The surface that the binder covers on the target, a peptidase M15A C-terminal domain-containing protein from Actinomycetes, is assembled from helices, strands and loops. It includes a patch of aromatic and aliphatic side chains, a neighbouring acidic area, and a polar stretch containing serine and asparagine. The binder is a nanobody, and both chains are numbered sequentially rather than by an antibody scheme. All structures and binding effects described here are computed, and none has been measured.

Target sequence: MTAEAAEDFSQASLFIRSCSFAETHFGLNVNECNAPGAPARWGPVTPGAHSPNSFHYRGRAADLVGSEADMQRFVRWAIDTHLGELAELIHNPGGSVDSGHRVPPSFWGSAWGRHKGHVHFAI

Starting nanobody sequence: DVQLVESGGGLVQPGGSLRLSCAASGRTFSIVLMGWFRQAPGKAREFVVAITMFGRTNDAVSLEGRFTISRDNAKNTVYLQINSLRPEDTAVYYCASATSAGSLEDYGEDDFDYWGQGTLVTVSS

Predicted complex (target, then binder):
């Protein structure tokens, strides 16, 4: 078994650094992300899995998966440290953000129920 | 209930620009999302662009950024700026509103609760 070398994202965008932090600090798997500068393991973005105009296809979003506790810890960290930079953040029941504003579950309608098993975020 | 009234349609030349308006009245405090659709003759009504109450915008990728939505909360009004007009942009343009943003970035007719009467934009060839 080979340990992977640590990647250096110190000069990457906030989005890439946030994905890296989710992976290294919170132990979350980063999926559905093909943003510029993203390592291949975060992709691919699955064709047909998201709406045609999804930020996933625009290289602005990622899905994070792991234990419920770790996902909620990431959500709290993102809100506490980067609220104003978040375009979207959705995790049922951890909380959610639209355009830098915390919003209730009702804001998302049916999408709220579709975000139980992962965190969706975009910057 | 919410009432939506579009205005600003008309006849324009190719390459021109036009700004449509949609004034909302009634229970406007419940509006989370407003958007624009259009329907060309013989075609299905298609999504153009939407804006949430906090300003997040999502436009149809096929329209290549020529359509910009903005809002004036003091007037309960959203605007559609259409630039570089082409004959294929000829359509009736509809304003719509919703109480949730549940489809995130890709909206269809079923995502919206209230609709305006439409305003005709004709681009001469």
């Amino acid at each position: 078994m080979t340990a992977e070398a640590a990647e250096d994202f110190s000069q990457a965008s906030l989005f890439i650094r946030s994905c890296s932090f989710a992976e290294t600090h919170f132990g979350l798997n980063v999926n559905e992300c093909n943003a510029p500068g993203a390592p291949a393991r975060w992709g691919p973005v699955t064709p047909g899995a998201h709406s045609p105009n999804s930020f996933h296809y625009r290289g602005r979003a990622a899905d994070l998966v792991g234990s419920e506790a770790d996902m909620q810890r990431f959500v709290r960290w993102a809100i506490d440290t980067h609220l104003g930079e978040l375009a979207e953040l959705i995790h049922n029941p951890g909380g959610s953000v639209d355009s830098g504003h915390r919003v209730p579950p009702s804001f998302w309608g049916s999408a709220w129920g579709r975000h139980k098993g992962h965190v969706h975020f975009a910057i | 209930d919410v009432q939506l009234v579009e205005s600003g349609g008309g006849l324009v030349q190719p390459g021109g620009s036009l700004r449509l308006s949609c004034a909302a009245s009634g229970r406007t405090f419940s509006i989370v999302l407003m958007g624009w659709f259009r329907q060309a003759p013989g075609k299905a009504r298609e999504f153009v662009v939407a804006i949430t109450m906090f300003g997040r915008t999502n436009d149809a990728v096929s329209l290549e950024g020529r359509f910009t939505i903005s809002r004036d909360n003091a007037k309960n009004t959203v605007y559609l700026q259409i630039n570089s007009l082409r004959p294929e942009d000829t359509a009736v343009y509809y304003c719509a509103s919703a109480t949730s943003a549940g489809s995130l970035e890709d909206y269809g007719e079923d995502d919206f609760d209230y609709w305006g009467q439409g305003t005709l934009v004709t681009v001469s060839s």

In the starting design, binder residues from each complementarity-determining region (CDR) converge on target Phe107. Arg56 of CDR2 forms salt bridges with target Glu88 and Asp98, while CDR3 extends from target Ile90 and Trp108 to the stretch from Ser51 to Phe55. Each step mutates the best design so far, the incumbent, and is judged against it.

The first step combines Phe54Tyr and Asp59Glu in CDR2 with Ala101Val in CDR3, and predicted affinity rises. Tyr54 keeps the contacts of the phenylalanine with target His101, Val103 and Phe107 and also reaches Asp98. Val101 retains a main-chain hydrogen bond with target Phe107 and extends its packing to Trp108, while binder Leu104 gains contact with target His120. Glu59 gives up a salt bridge and a hydrogen bond to target Arg58, its backbone bonding to target Asn53 instead. Fuller packing may explain the gain, but no single mutation can be credited. This variant becomes the incumbent.

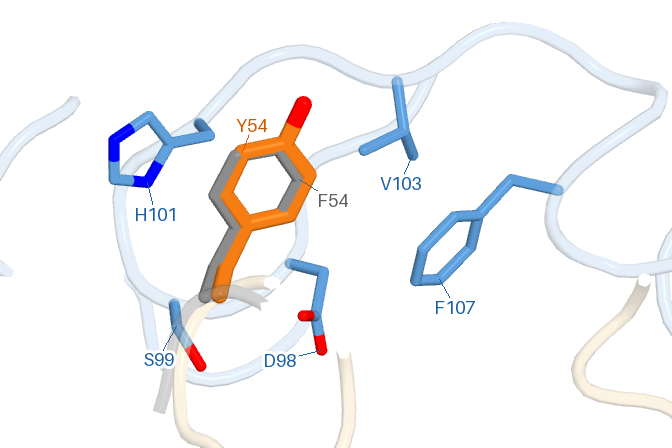
Phe54Tyr beside target Asp98, His101, Val103 and Phe107, with the old side chain in gray, the new one in orange and target residues in blue. These views use one predicted model apiece and draw its polar contacts as dashes; the text goes by what most predictions agree on, which may be fewer bonds.

Val32Trp, in CDR1, is predicted to weaken binding. The valine rests against target Phe107, and the tryptophan keeps that contact while adding target Pro104. The contacts do not explain the loss, although a bulky indole may be hard to accommodate here. The mutation is discarded.

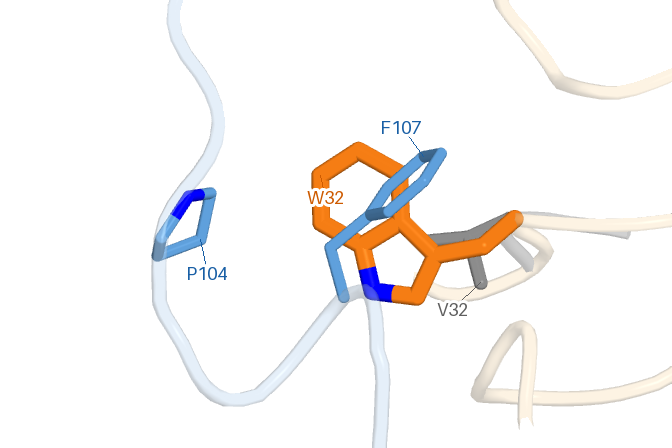
Val32Trp beside target Pro104 and Phe107.

With Ser100Ala, in CDR3, predicted affinity is essentially unchanged. Both side chains only graze the target segment from Ser106 to Gly109, which suggests that the serine hydroxyl contributes little to the interface. The incumbent keeps Ser100.

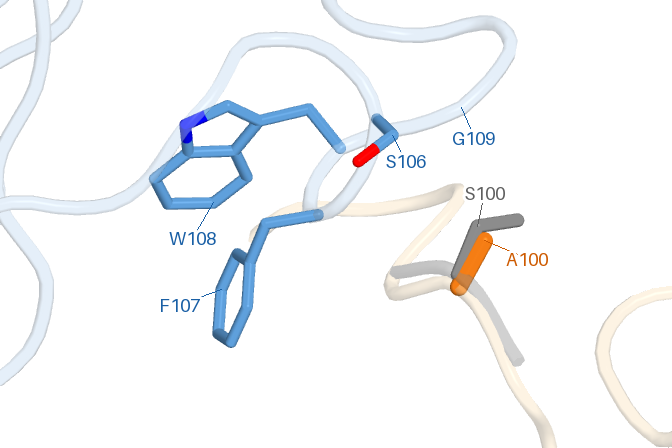
Ser100Ala with target Ser106, Phe107, Trp108 and Gly109.

The next step is Tyr54Asn, and computed binding goes down sharply. The tyrosine lies against target Asp98, His101, Val103 and Phe107, whereas the variant cannot be placed reliably on the target. A short, polar amide probably cannot replace the broad face that a ring offers these neighbours. Tyr54 stays.

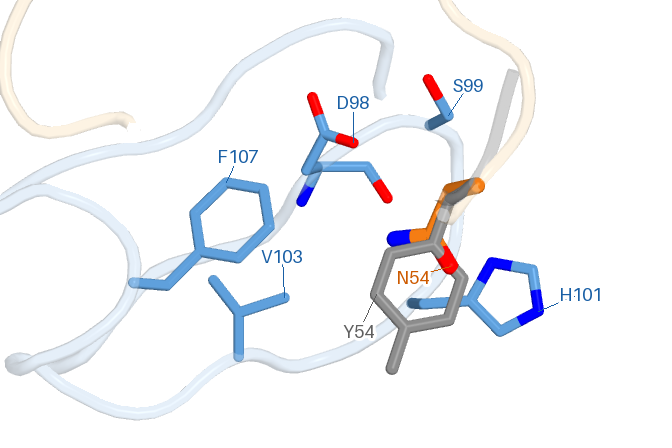
Tyr54Asn, laid onto the earlier design's pose, with target Asp98, His101, Val103 and Phe107.

Val32Thr leaves computed binding about where it was. Threonine has nearly the shape of valine and likewise touches target Phe107, so a small branched side chain appears sufficient even when partly polar. Elsewhere, binder Gly102 gains a main-chain hydrogen bond with target Trp108, and binder Leu104 loses contact with target Ile90. The incumbent retains Val32.

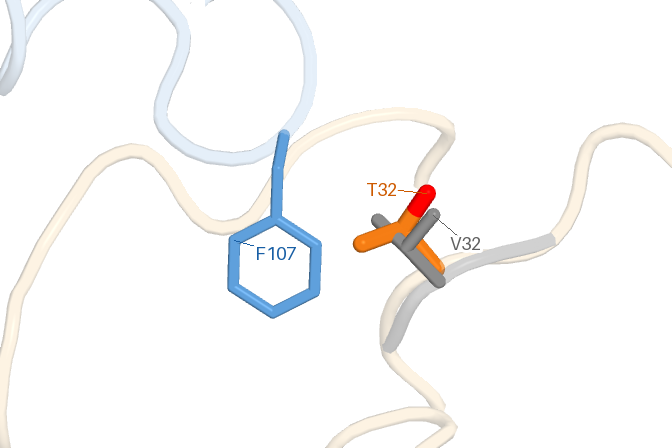
Val32Thr next to target Phe107.

Together, Tyr54Phe, Val101Gly and Asp106Glu give a much poorer predicted binder. No dependable bound arrangement emerges, so only the former contacts can guide interpretation. Glycine removes the side chain that meets target Phe107 and Trp108, phenylalanine removes the hydroxyl from a ring that reaches target Asp98, and glutamate lengthens a side chain fitted against target Ser51, Pro52 and Asn53. Any of these could contribute, and none is carried forward.

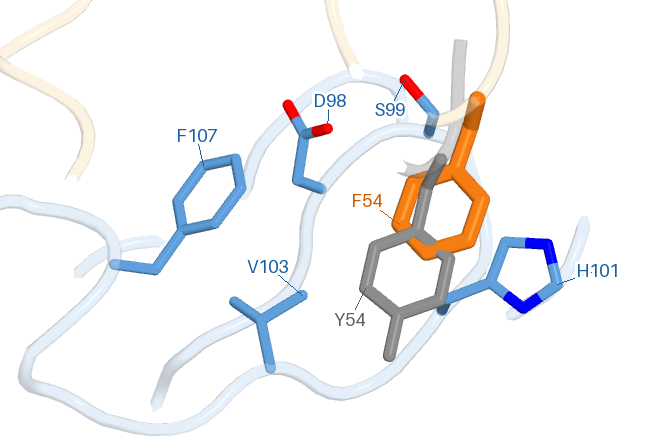
Tyr54Phe among target Asp98, His101, Val103 and Phe107.

When Asp106Glu is made alone, predicted affinity falls. The aspartate hydrogen-bonds to target Ser51 and the backbone of Asn53, and nestles against both residues and the intervening Pro52. Glutamate keeps only the proline contact. Since the charge is the same, the extra methylene probably carries the carboxylate out of bonding position. The loss is smaller than in the preceding step, which implies that the changes at binder positions 54 and 101 jointly add to the damage there. Asp106 is retained.

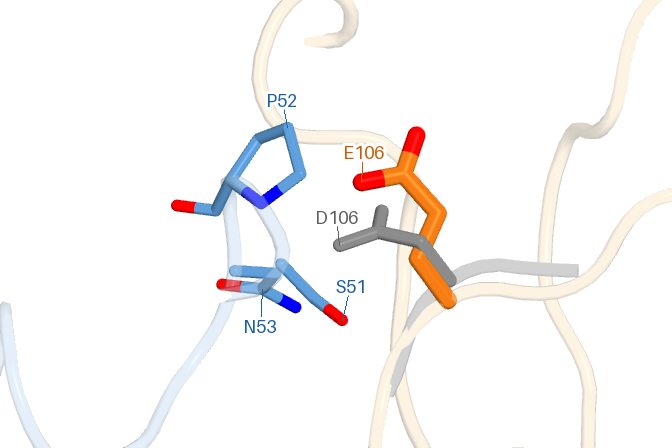
Asp106Glu against target Ser51, Pro52 and Asn53.

Predicted affinity is lower with Tyr54Trp. Of the tyrosine's target partners, tryptophan keeps His101 but loses Asp98, Val103 and Phe107, and binder Asp106 also loses contact with target Pro52. Aromatic character alone thus seems insufficient, as the larger fused ring apparently cannot sit where the smaller one does. The incumbent stands.

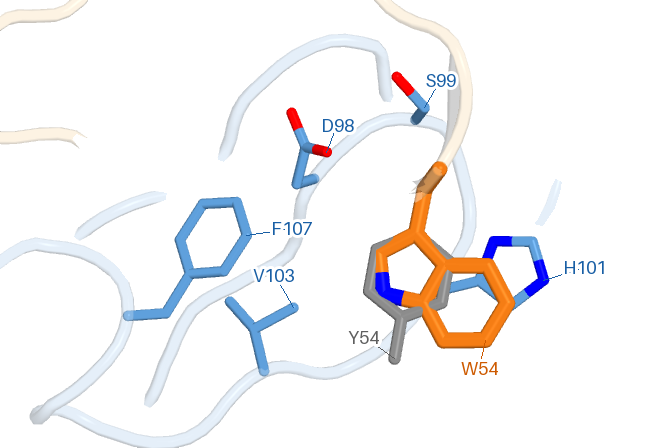
Tyr54Trp with target Asp98, His101, Val103 and Phe107.

A step combining Val101Trp, Gly102Leu and Leu104Tyr is predicted to weaken binding greatly. In the incumbent, Val101 lies on target Phe107 and Trp108, the Gly102 backbone bonds to target Ser110 and Arg114, and Leu104 sits against target Ile90, Trp108 and His120. The variant has no well-defined position on the target. Enlarging all three residues plausibly overcrowds a closely fitted loop, although their effects cannot be separated, and the set is dropped.

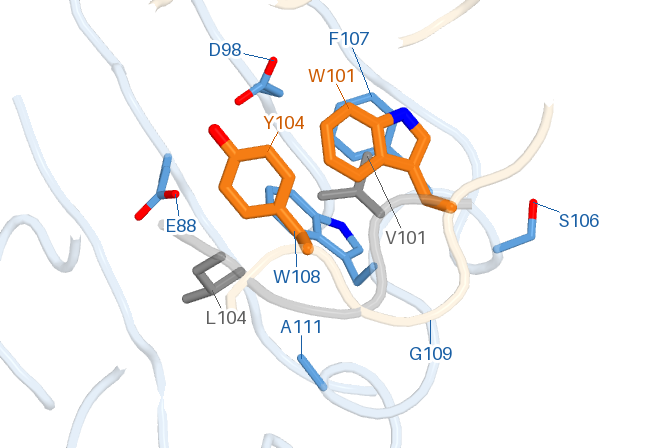
Leu104Tyr and Val101Trp near target Glu88, Asp98, Phe107, Trp108 and Ala111.

With Tyr54Asp, predicted affinity falls steeply. The modelled complex is too uncertain to assign new contacts. Aspartate lacks the ring that covers target His101, Val103 and Phe107, and it would bring a negative charge near target Asp98, so lost packing and repulsion may both contribute. The tyrosine remains.

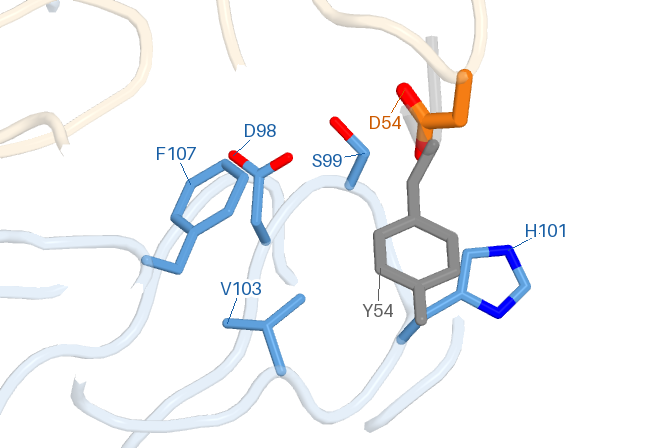
Tyr54Asp beside target Asp98, His101, Val103 and Phe107.

Val101Ser, Ser103Trp and Leu104Val are introduced together, and computed binding goes down by a wide margin. The mutations at binder positions 101 and 104 shrink the nonpolar side chains that meet target Trp108, while tryptophan replaces a serine that only brushes target Arg114. With no trustworthy placement of the variant, lost packing cannot be distinguished from added bulk. The incumbent is unchanged.

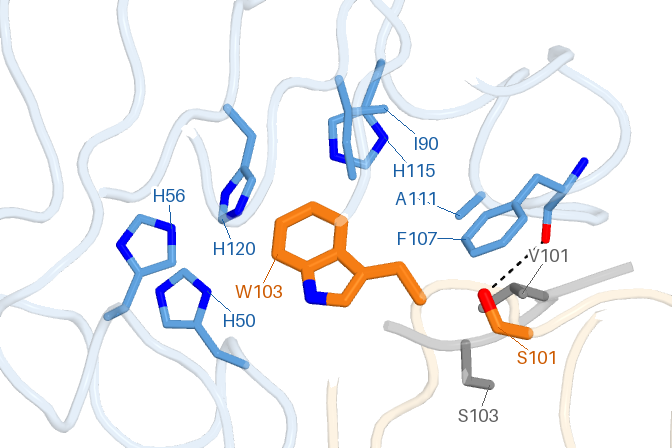
Ser103Trp and Val101Ser with target Ile90, Phe107, Ala111, His115 and His120.

Gly102Ser is predicted to strengthen binding. The backbone at this position keeps its hydrogen bond to target Arg114 and loses that to target Ser110, while in CDR2 binder Asn58 gains a hydrogen bond to target Asn53. The serine side chain makes no new contact that would explain the result. One possibility is that replacing a flexible glycine steadies CDR3 in its bound shape. The Ser102 variant becomes the incumbent.

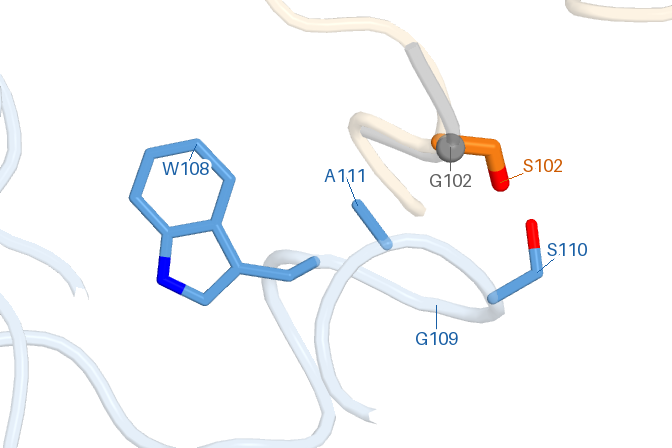
Gly102Ser alongside target Trp108, Gly109, Ser110 and Ala111.

On this background, Ser103Trp alone yields a far poorer predicted binder. Ser103 has no persistent contact with the target, yet its replacement leaves the nanobody without a reliable docking position. There may be no room for an indole, or the loop may need serine to hold its shape. The mutation could therefore account for some of the loss in its earlier combination, and it is not kept.

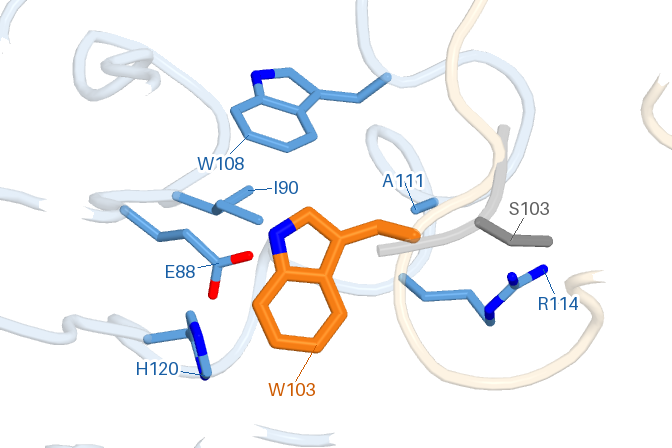
Ser103Trp near target Glu88, Ile90, Trp108, Arg114 and His120.

Predicted affinity is much lower after Tyr54Arg. In the current incumbent the tyrosine contacts target His101, Val103 and Phe107, and no credible complex is obtained with arginine. Although target Asp98 is nearby, a flexible, positively charged side chain apparently cannot substitute for the fit of a six-membered ring. Tyr54 is kept.

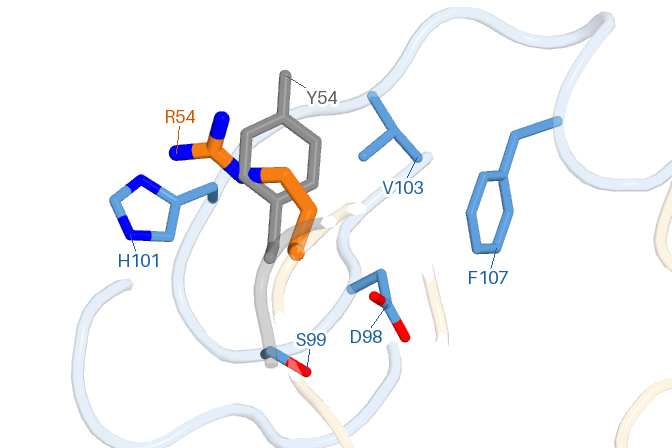
Tyr54Arg among target Asp98, His101, Val103 and Phe107.

Glu59Asp restores the starting residue, and computed binding goes up. In place of the glutamate's backbone hydrogen bond to target Asn53, aspartate recovers the salt bridge and backbone hydrogen bond with target Arg58. Its neighbours adjust as well: binder Arg56 gains packing against target Ala87 and Asp98, binder Asn58 shifts its hydrogen bond to the backbone of target Asn53, and binder Val61 loses packing against target Pro52 and Asn53. The shorter acid appears better placed to pair with the arginine, suggesting that the first step succeeds despite Asp59Glu. This design becomes the incumbent.

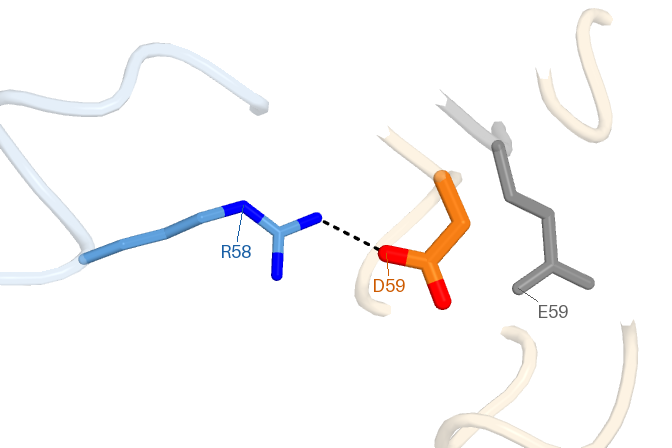
Glu59Asp next to target Arg58.

With Glu105Met, in CDR3, predicted affinity falls sharply. The glutamate lies close to the like charge of target Glu88, but it also hydrogen-bonds to target Ser54 and the backbone of Phe55. Methionine touches target Asn53, Ser54 and Phe55 without making those bonds. In addition, binder Tyr54 loses contact with target Asp98 and Phe107, and binder Arg56 with target Ala87. The hydrogen bonds seem to be worth more than any relief of repulsion, and Glu105 stays.

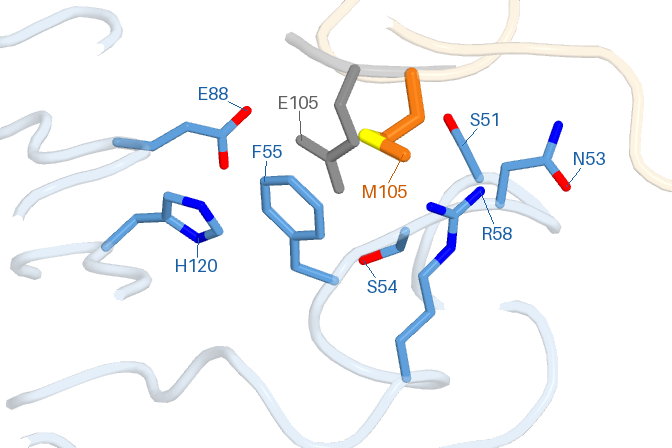
Glu105Met with target Asn53, Ser54, Phe55 and Glu88.

The best design overall is the incumbent established by Glu59Asp, which differs from the start by Phe54Tyr, Ala101Val and Gly102Ser. Its predicted affinity is far higher than that of the starting nanobody, although its interface is modelled with only moderate confidence.

Final nanobody sequence: DVQLVESGGGLVQPGGSLRLSCAASGRTFSIVLMGWFRQAPGKAREFVVAITMYGRTNDAVSLEGRFTISRDNAKNTVYLQINSLRPEDTAVYYCASATSVSSLEDYGEDDFDYWGQGTLVTVSS

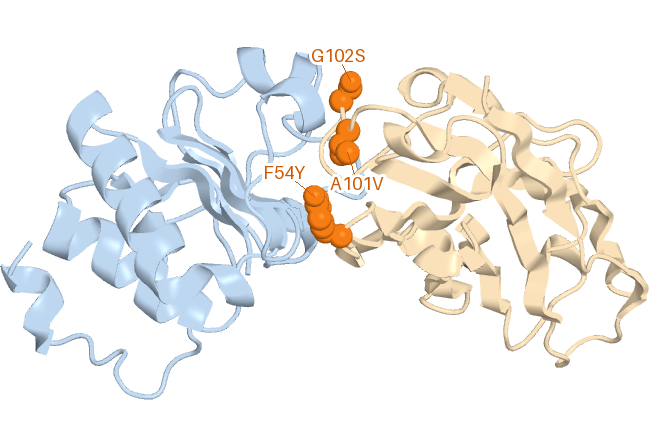
The whole final complex, with the target in pale blue, the binder in pale orange and the side chains that differ from the start as orange spheres.

Against this target, the predictions favor closely fitted side chains of moderate size around Phe107 and Trp108. Binder position 54 suits a six-membered aromatic ring, tyrosine in the best design, and position 32 accepts valine or threonine. Binder Val101 and Leu104 supply nonpolar packing, though neither is tested alone, and serine is preferred to glycine at position 102. On the polar surface, the predictions favor particular acids in the binder: Asp59 for target Arg58, Glu105 for target Ser54 and Phe55, and Asp106 for target Ser51 and Asn53. Binder Thr52 and Arg56 engage the acidic area and Met53 meets target Phe107, but these are never varied. The changes to avoid, as far as the predictions go, are lengthening either aspartate, exchanging the hydrogen bonds of Glu105 for nonpolar contact, replacing the ring at position 54 with a small polar or charged side chain, and placing tryptophan at binder position 32, 54 or 103.